Engineer: Our nanobody covers a patch of RuvA from Helicobacter typhlonius where helices, a strand and two loops meet.

The target sequence is: MSMNLIIGLRGITRKIEPMFVELDVGGVIYGVQMSLNATTSLKSQVDSQSHSEVRILCTHIIREDAHLLFGFIEDMERQTFERLIKINGVGPKVALAILSTYTPTHFATIIANKDIDALKKVPGIGPKSAGKIMVDGVVVKYF

The starting binder is: QVQLQESGGGLVQPGGSLRLSCAASGTGYALIGMGWYRQAPGKERELVASIIINDRTSYAESVEGRFTISRDNVKNTLYLQMNSLKPEDTAMYYCRDFLFGSWGQGTQVTVSS

Analyst: All structures and binding effects here come from computation rather than measurement. Numbering runs sequentially along each chain, without an antibody scheme. Edited residues belong to the binder, and those they touch belong to RuvA. Each variant is built on and compared with the best design so far, the reference.

Engineer: In CDR3, L99 rests on M19, while F100 has no stable contact. Which way does L99→Y/F100→E shift affinity?

Analyst: Downward; affinity likely drops. Y99 trades M19 for A97 and P123, and E100 finds no partner. The ring may fit less well than leucine, though either edit could be responsible.

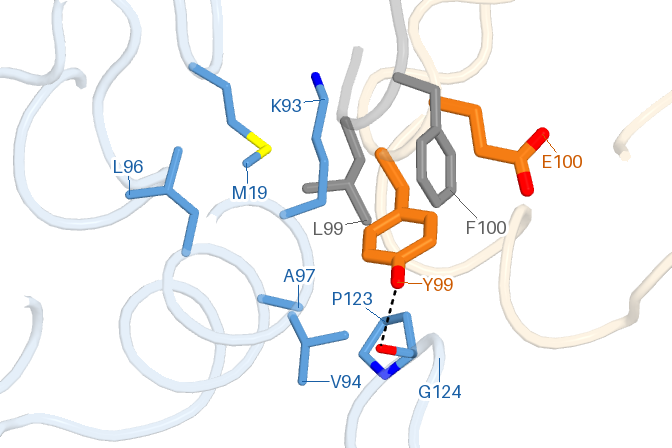
L99→Y/F100→E, with old side chains gray, new ones orange, and target residues including M19, A97 and P123 blue. These views use one predicted model apiece and draw its polar contacts as dashes; the text counts only contacts that most of the models share.

Engineer: I32 in CDR1 touches P123, and F98 in CDR3 touches P18. How does I32→K/F98→V affect the bound state?

Analyst: It is predicted to be greatly destabilised, with no reliable pose. Adding charge at one nonpolar contact while shrinking another may undermine both.

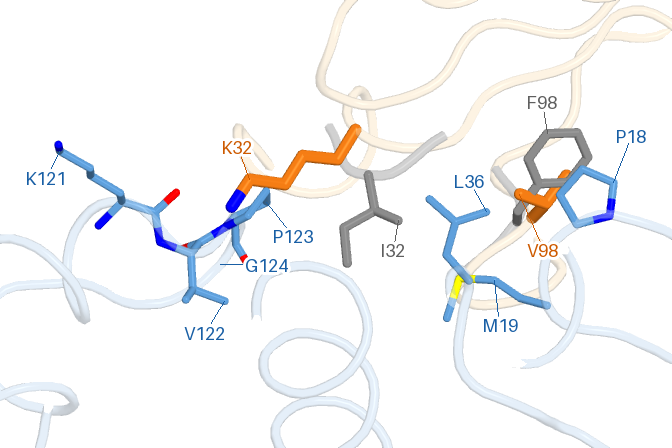
I32→K/F98→V laid onto the reference pose, near target P18, M19 and P123.

Engineer: L31 in CDR1 has no lasting contact, and L99 meets M19. Is L31→D/L99→V beneficial, detrimental or neutral?

Analyst: Neutral, by prediction. D31 stays unengaged and V99 keeps M19, so a smaller nonpolar residue seems adequate. Binder L47 gains E17, and binder I52 gains P18, without evident benefit.

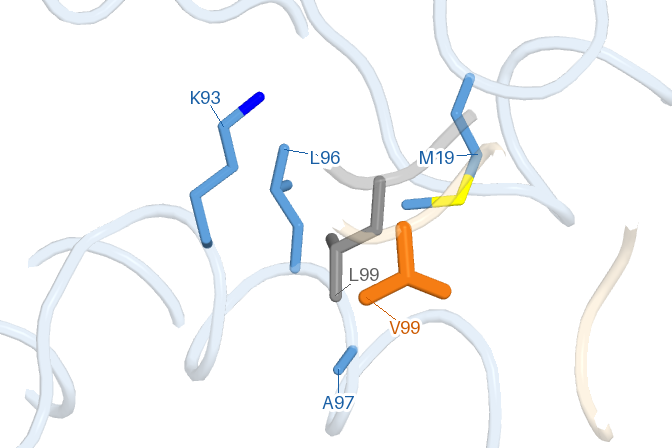
L99→V beside target M19, K93 and A97.

Engineer: I32, F98 and L99 cover P123, P18 and M19 respectively. How would binding shift with I32→Y/F98→A/L99→E?

Analyst: It would likely weaken sharply, and no convincing pose emerges. Three hydrophobic contacts change together, so the blame cannot be apportioned.

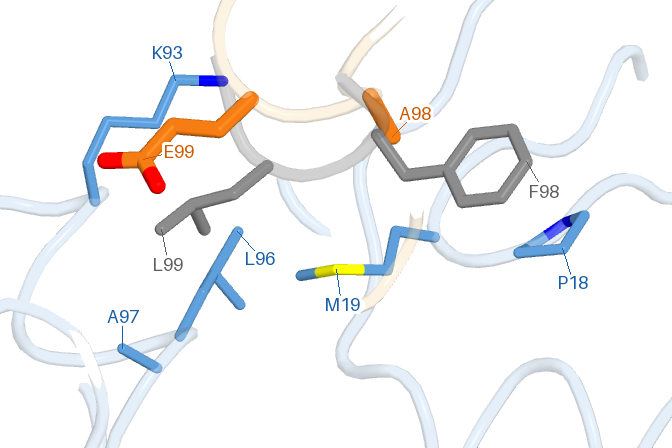
F98→A/L99→E overlaid on the reference pose, near target P18 and M19.

Engineer: I52 in CDR2 lies against L36, and L99 against M19. Does binding rise after I52→L/L99→Q?

Analyst: No, predicted binding stays flat. L52 keeps L36 and adds P18. Q99 leaves M19 for A97 and P123, hydrogen-bonding to the latter's backbone. Binder I32 picks up M19, and binder I53 picks up P123. The cost of burying a polar amide may offset these gains.

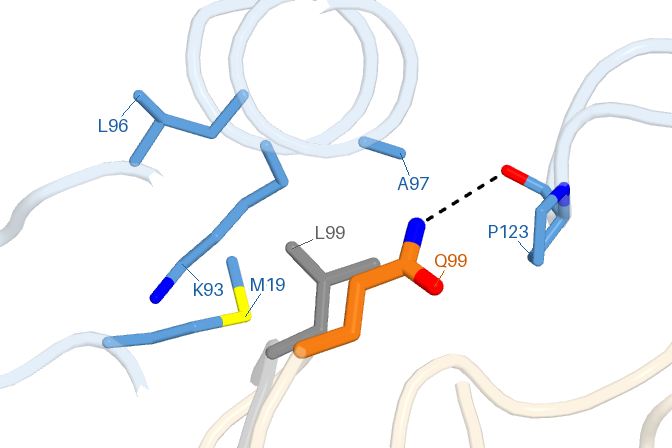
L99→Q among target M19, A97 and P123.

Engineer: I32 touches only P123, and R56 in CDR2 has no regular partner. Which way does I32→L/R56→T move affinity?

Analyst: Upward; affinity likely rises, and this becomes the reference. L32 reaches M19, L36 and S100 as well as P123, binder L47 gains E17, and T56 remains unengaged. Leucine branches farther from the backbone and may fit better, though its effect is not isolated.

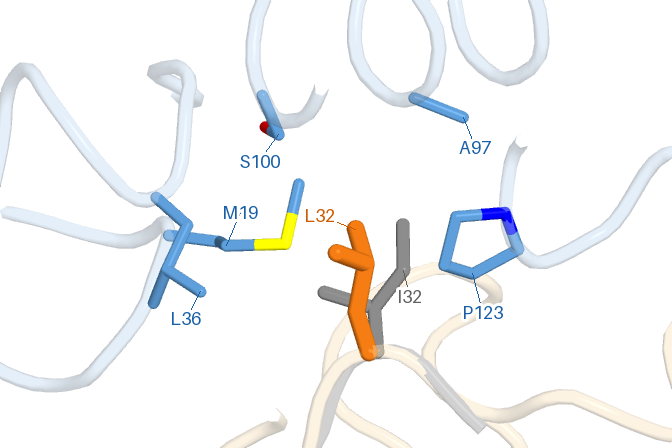
I32→L among target M19, L36, S100 and P123.

Engineer: L99 now contacts M19 and A97, with a backbone hydrogen bond to K93, which F100 grazes. What does L99→D/F100→L do to the bound state?

Analyst: The modelled complex is severely destabilised, leaving no trustworthy pose. Aspartate is probably costly to strip of water against methionine and alanine.

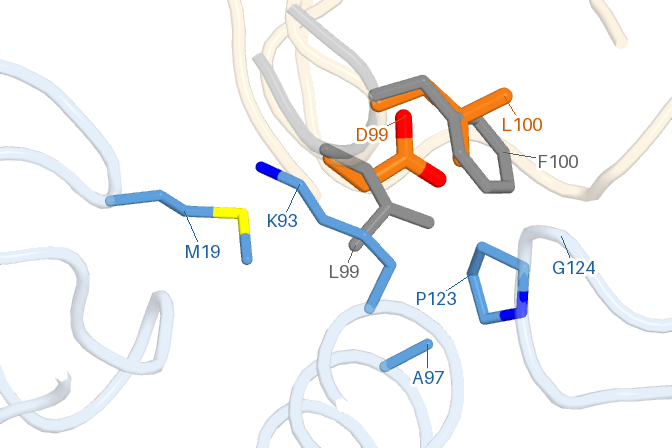
L99→D/F100→L placed on the reference pose, near target M19, K93 and A97.

Engineer: L31 is unengaged, and S50 in CDR2 brushes P18. Which label suits L31→A/S50→D: beneficial, detrimental or neutral?

Analyst: Neutral is the prediction. A31 skims P123 and D50 settles against P18, but a carboxylate presumably gains little from a proline ring.

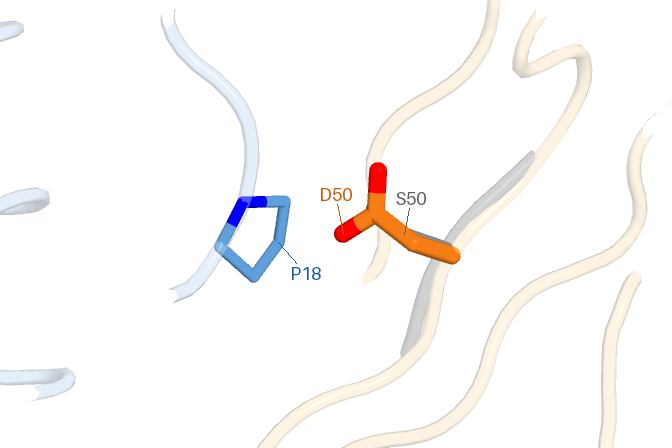
S50→D beside target P18.

Engineer: L32 meets M19, L36, S100 and P123, while F98 meets P18. How would binding respond to L32→F/F98→L?

Analyst: It would likely weaken greatly, with no dependable pose. Both replacements are hydrophobic, which suggests that shape matters too.

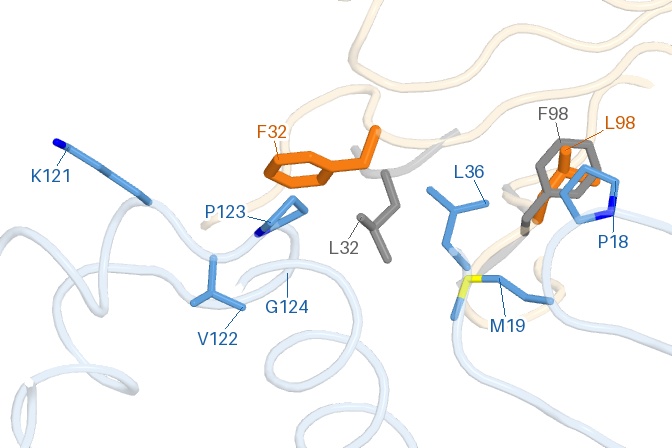
L32→F/F98→L superimposed on the reference pose, near target P18, L36 and P123.

Engineer: Y29 in CDR1 lacks a stable contact, I52 touches L36, and F100 grazes K93. Does binding rise after Y29→N/I52→L/F100→W?

Analyst: Yes, predicted binding rises, and all three edits enter the reference. N29 meets P123, L52 spans P18 and L36, and W100 lies against K93 and G124. Tryptophan's broad ring may cover lysine's hydrocarbon stem better, but no edit earns sole credit.

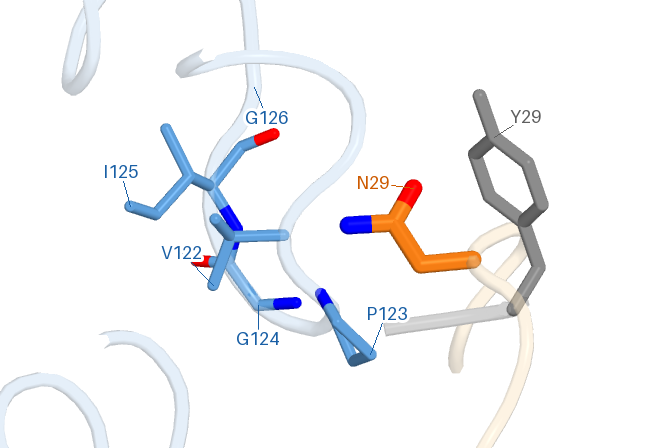
Y29→N beside the target stretch from V122 to G126.

Engineer: M34 in CDR1 and D55 and S58 in CDR2 make no lasting contacts. Where does M34→L/D55→G/S58→D send affinity?

Analyst: In neither direction; affinity is likely unchanged, plausibly because the replacements also leave RuvA alone.

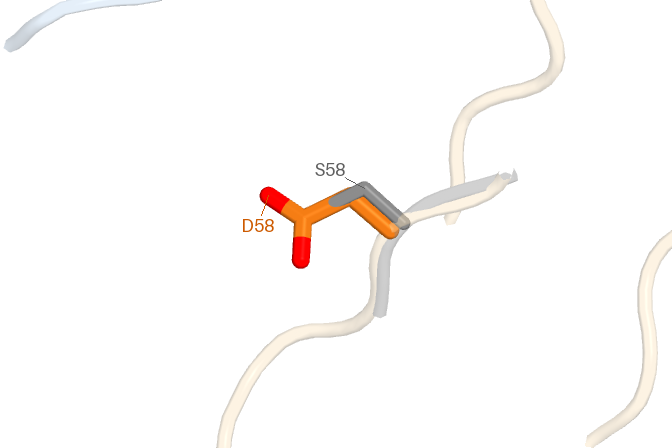
S58→D, with no target residue close enough to draw.

Engineer: N29 touches P123, and L32 now sits among M19, A97, S100 and P123. How does N29→K/L32→Y affect the bound state?

Analyst: It is predicted to be destabilised. K29 hydrogen-bonds to the backbones of K120, V122 and I125. Y32 bonds to T101 and the A97 backbone, keeping its packing except on M19. The new bonds may merely replace bonds to water, failing to repay that loss.

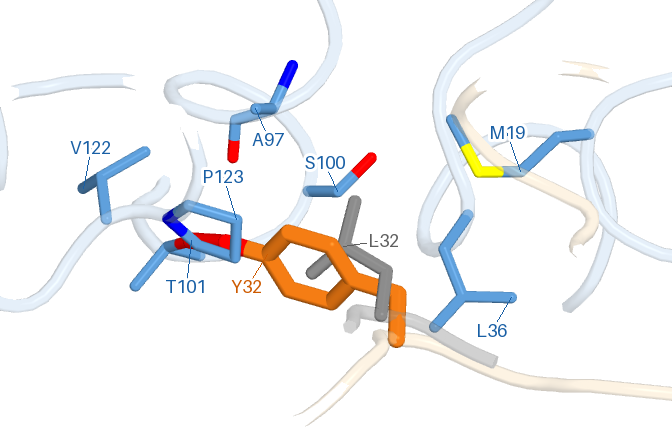
L32→Y among target M19, A97, T101 and P123.

Engineer: G33, S58 and G101, one in each CDR, have no consistent partners. Is G33→A/S58→D/G101→E beneficial, detrimental or neutral?

Analyst: Neutral, as computed. A33 brushes P18 and L36, D58 forms a salt bridge with K43, and E101 forms one with K93. However, binder E44 loses its bridges to R14 and K15, and binder F98 loses a contact with M19. Gains and losses may cancel.

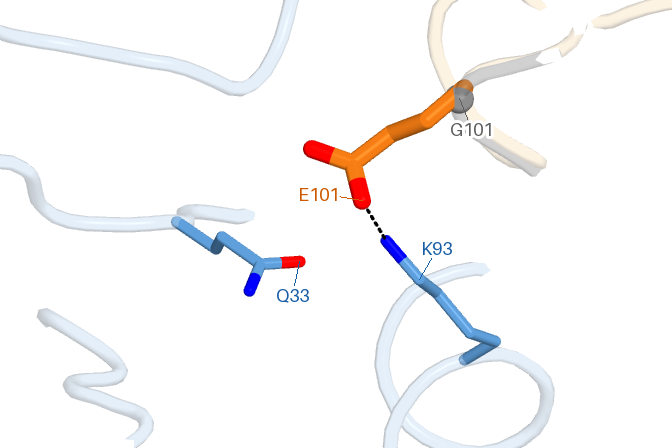
G101→E near target Q33 and K93.

Engineer: N29 meets P123, L31 is unengaged, and L99 holds M19, A97 and K93. How would binding shift with N29→H/L31→F/L99→P?

Analyst: It would likely weaken greatly. H29 disengages and F31 only skims P123. P99 touches M19 and K93 but loses A97 and the backbone hydrogen bond. Binder F98 loses M19, and binder W100 swaps G124 for Q33 and L96. Proline, rigid and lacking an amide hydrogen, may distort CDR3.

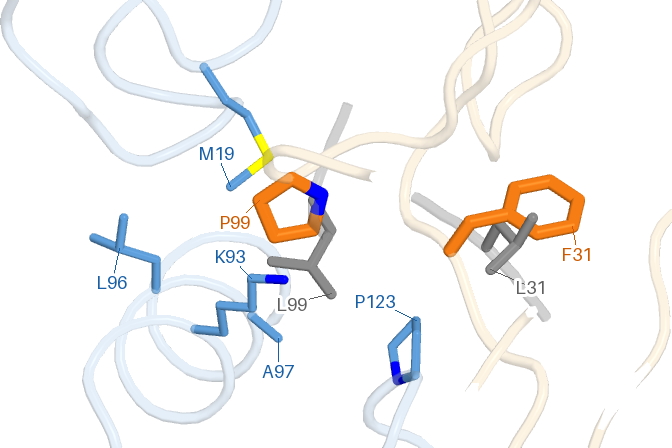
L31→F/L99→P near target M19, K93 and P123.

Engineer: L32 contacts M19, A97, S100 and P123, and F98 covers P18 and M19. Does binding rise after L32→Y/F98→Q?

Analyst: No, predicted binding falls steeply, with no credible pose. Y32 did less harm when paired with N29→K, hinting that losing the F98 ring adds damage.

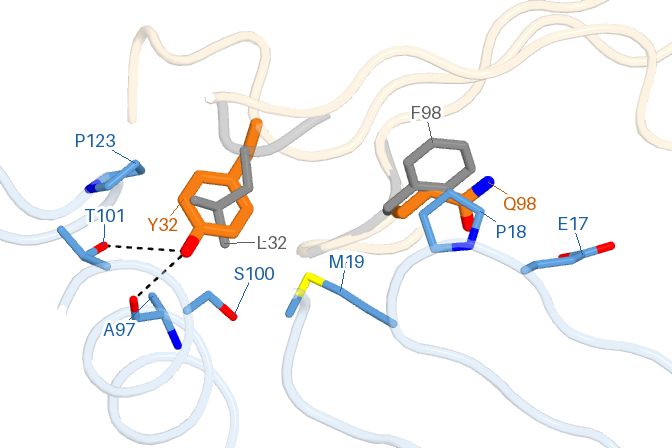
L32→Y/F98→Q near target P18, M19, S100 and P123.

Engineer: S50 lightly touches P18, and R96 in CDR3 just reaches E17. Which way does S50→W/R96→K shift affinity?

Analyst: Neither way; affinity is likely unchanged. W50 leans on P18, and K96 still grazes E17. Binder E44 loses its salt bridges and binder W100 loses G124, perhaps offsetting the added packing.

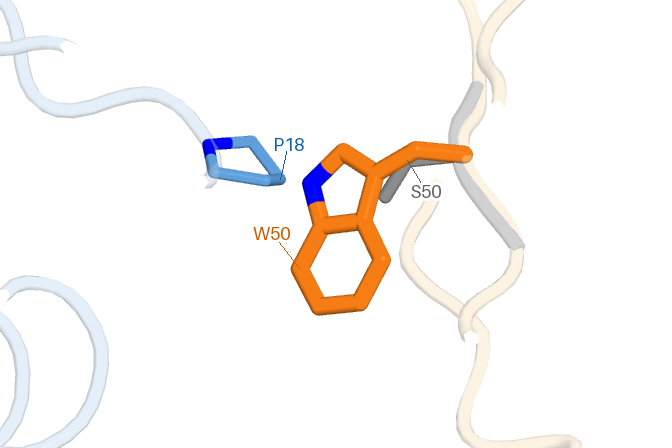
S50→W beside target P18.

Engineer: L52 spans P18 and L36, while L99 contacts M19 and A97 and bonds to K93. What does L52→M/L99→F do to the bound state?

Analyst: The modelled complex is strongly destabilised. M52 keeps both partners, and F99 keeps K93 and A97 but exchanges M19 for P123. Elsewhere in the binder, L47 gains P18 and R96 bridges to E17, while L32 loses A97 and E44 loses its bridges. As with tyrosine, a ring at 99 may be too bulky to sit against M19.

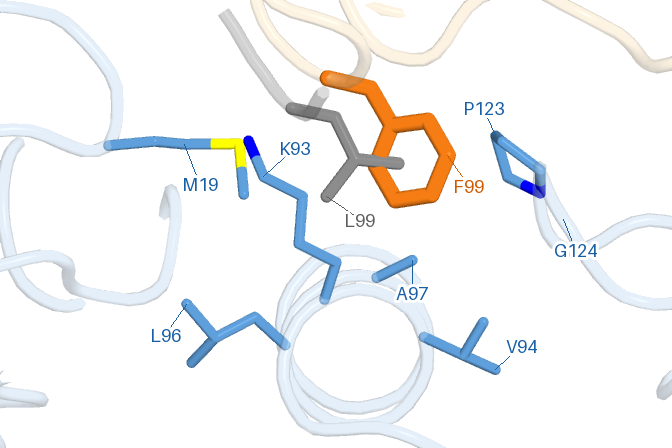
L99→F among target M19, K93, A97 and P123.

Engineer: S50 brushes P18, and F98 covers P18 and M19. Is S50→D/F98→L beneficial, detrimental or neutral?

Analyst: Highly detrimental, by prediction. D50 and L98 both contact P18, but L98 misses M19, binder L32 loses A97, and binder W100 loses G124. Since S50→D was tolerated in an earlier variant, losing the aromatic ring is the likelier cause.

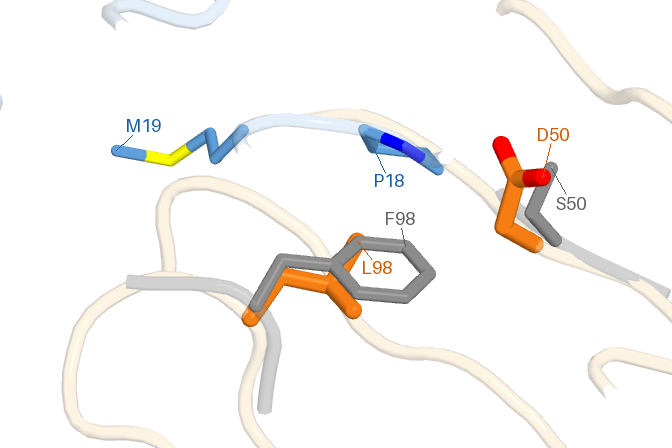
S50→D/F98→L beside target P18 and M19.

Engineer: Which design is best overall?

Analyst: The one carrying Y29→N/I32→L/I52→L/R56→T/F100→W. It is predicted to bind far better than the start, with a confidently modelled interface.

Its sequence is: QVQLQESGGGLVQPGGSLRLSCAASGTGNALLGMGWYRQAPGKERELVASILINDTTSYAESVEGRFTISRDNVKNTLYLQMNSLKPEDTAMYYCRDFLWGSWGQGTQVTVSS

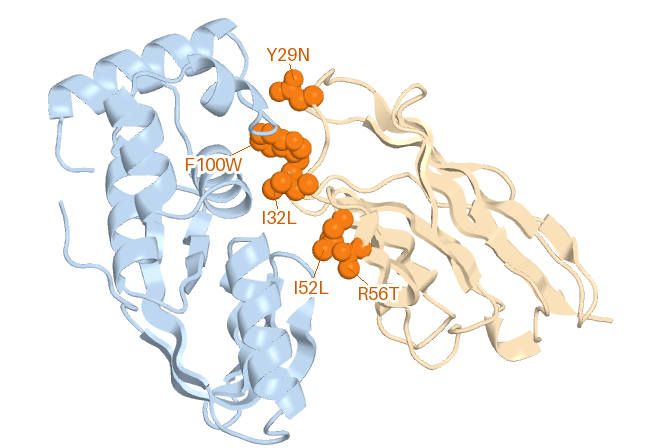
The whole final complex, target pale blue and binder pale orange, with side chains that differ from the start as orange spheres.

Engineer: What does this target want from a binder?

Analyst: The predictions favor closely fitted nonpolar packing on RuvA's P18, M19, A97 and P123. On the binder, that means leucine at 32, phenylalanine at 98 and a modest, uncharged residue at 99, where leucine serves and valine or glutamine appears tolerated. N29, L52 and W100 are favored as a group, extending the contact around that core. Framework Y37 and L47 meet target E17, while the salt bridges from binder E44 seem replaceable.

Because the edits came in combinations, single-position rules remain inferences. Still, the predictions argue against replacing F98, putting rings or charges at 32 or 99, or putting proline at 99. They also give little reason to trade packing on target M19 for extra polar bonds.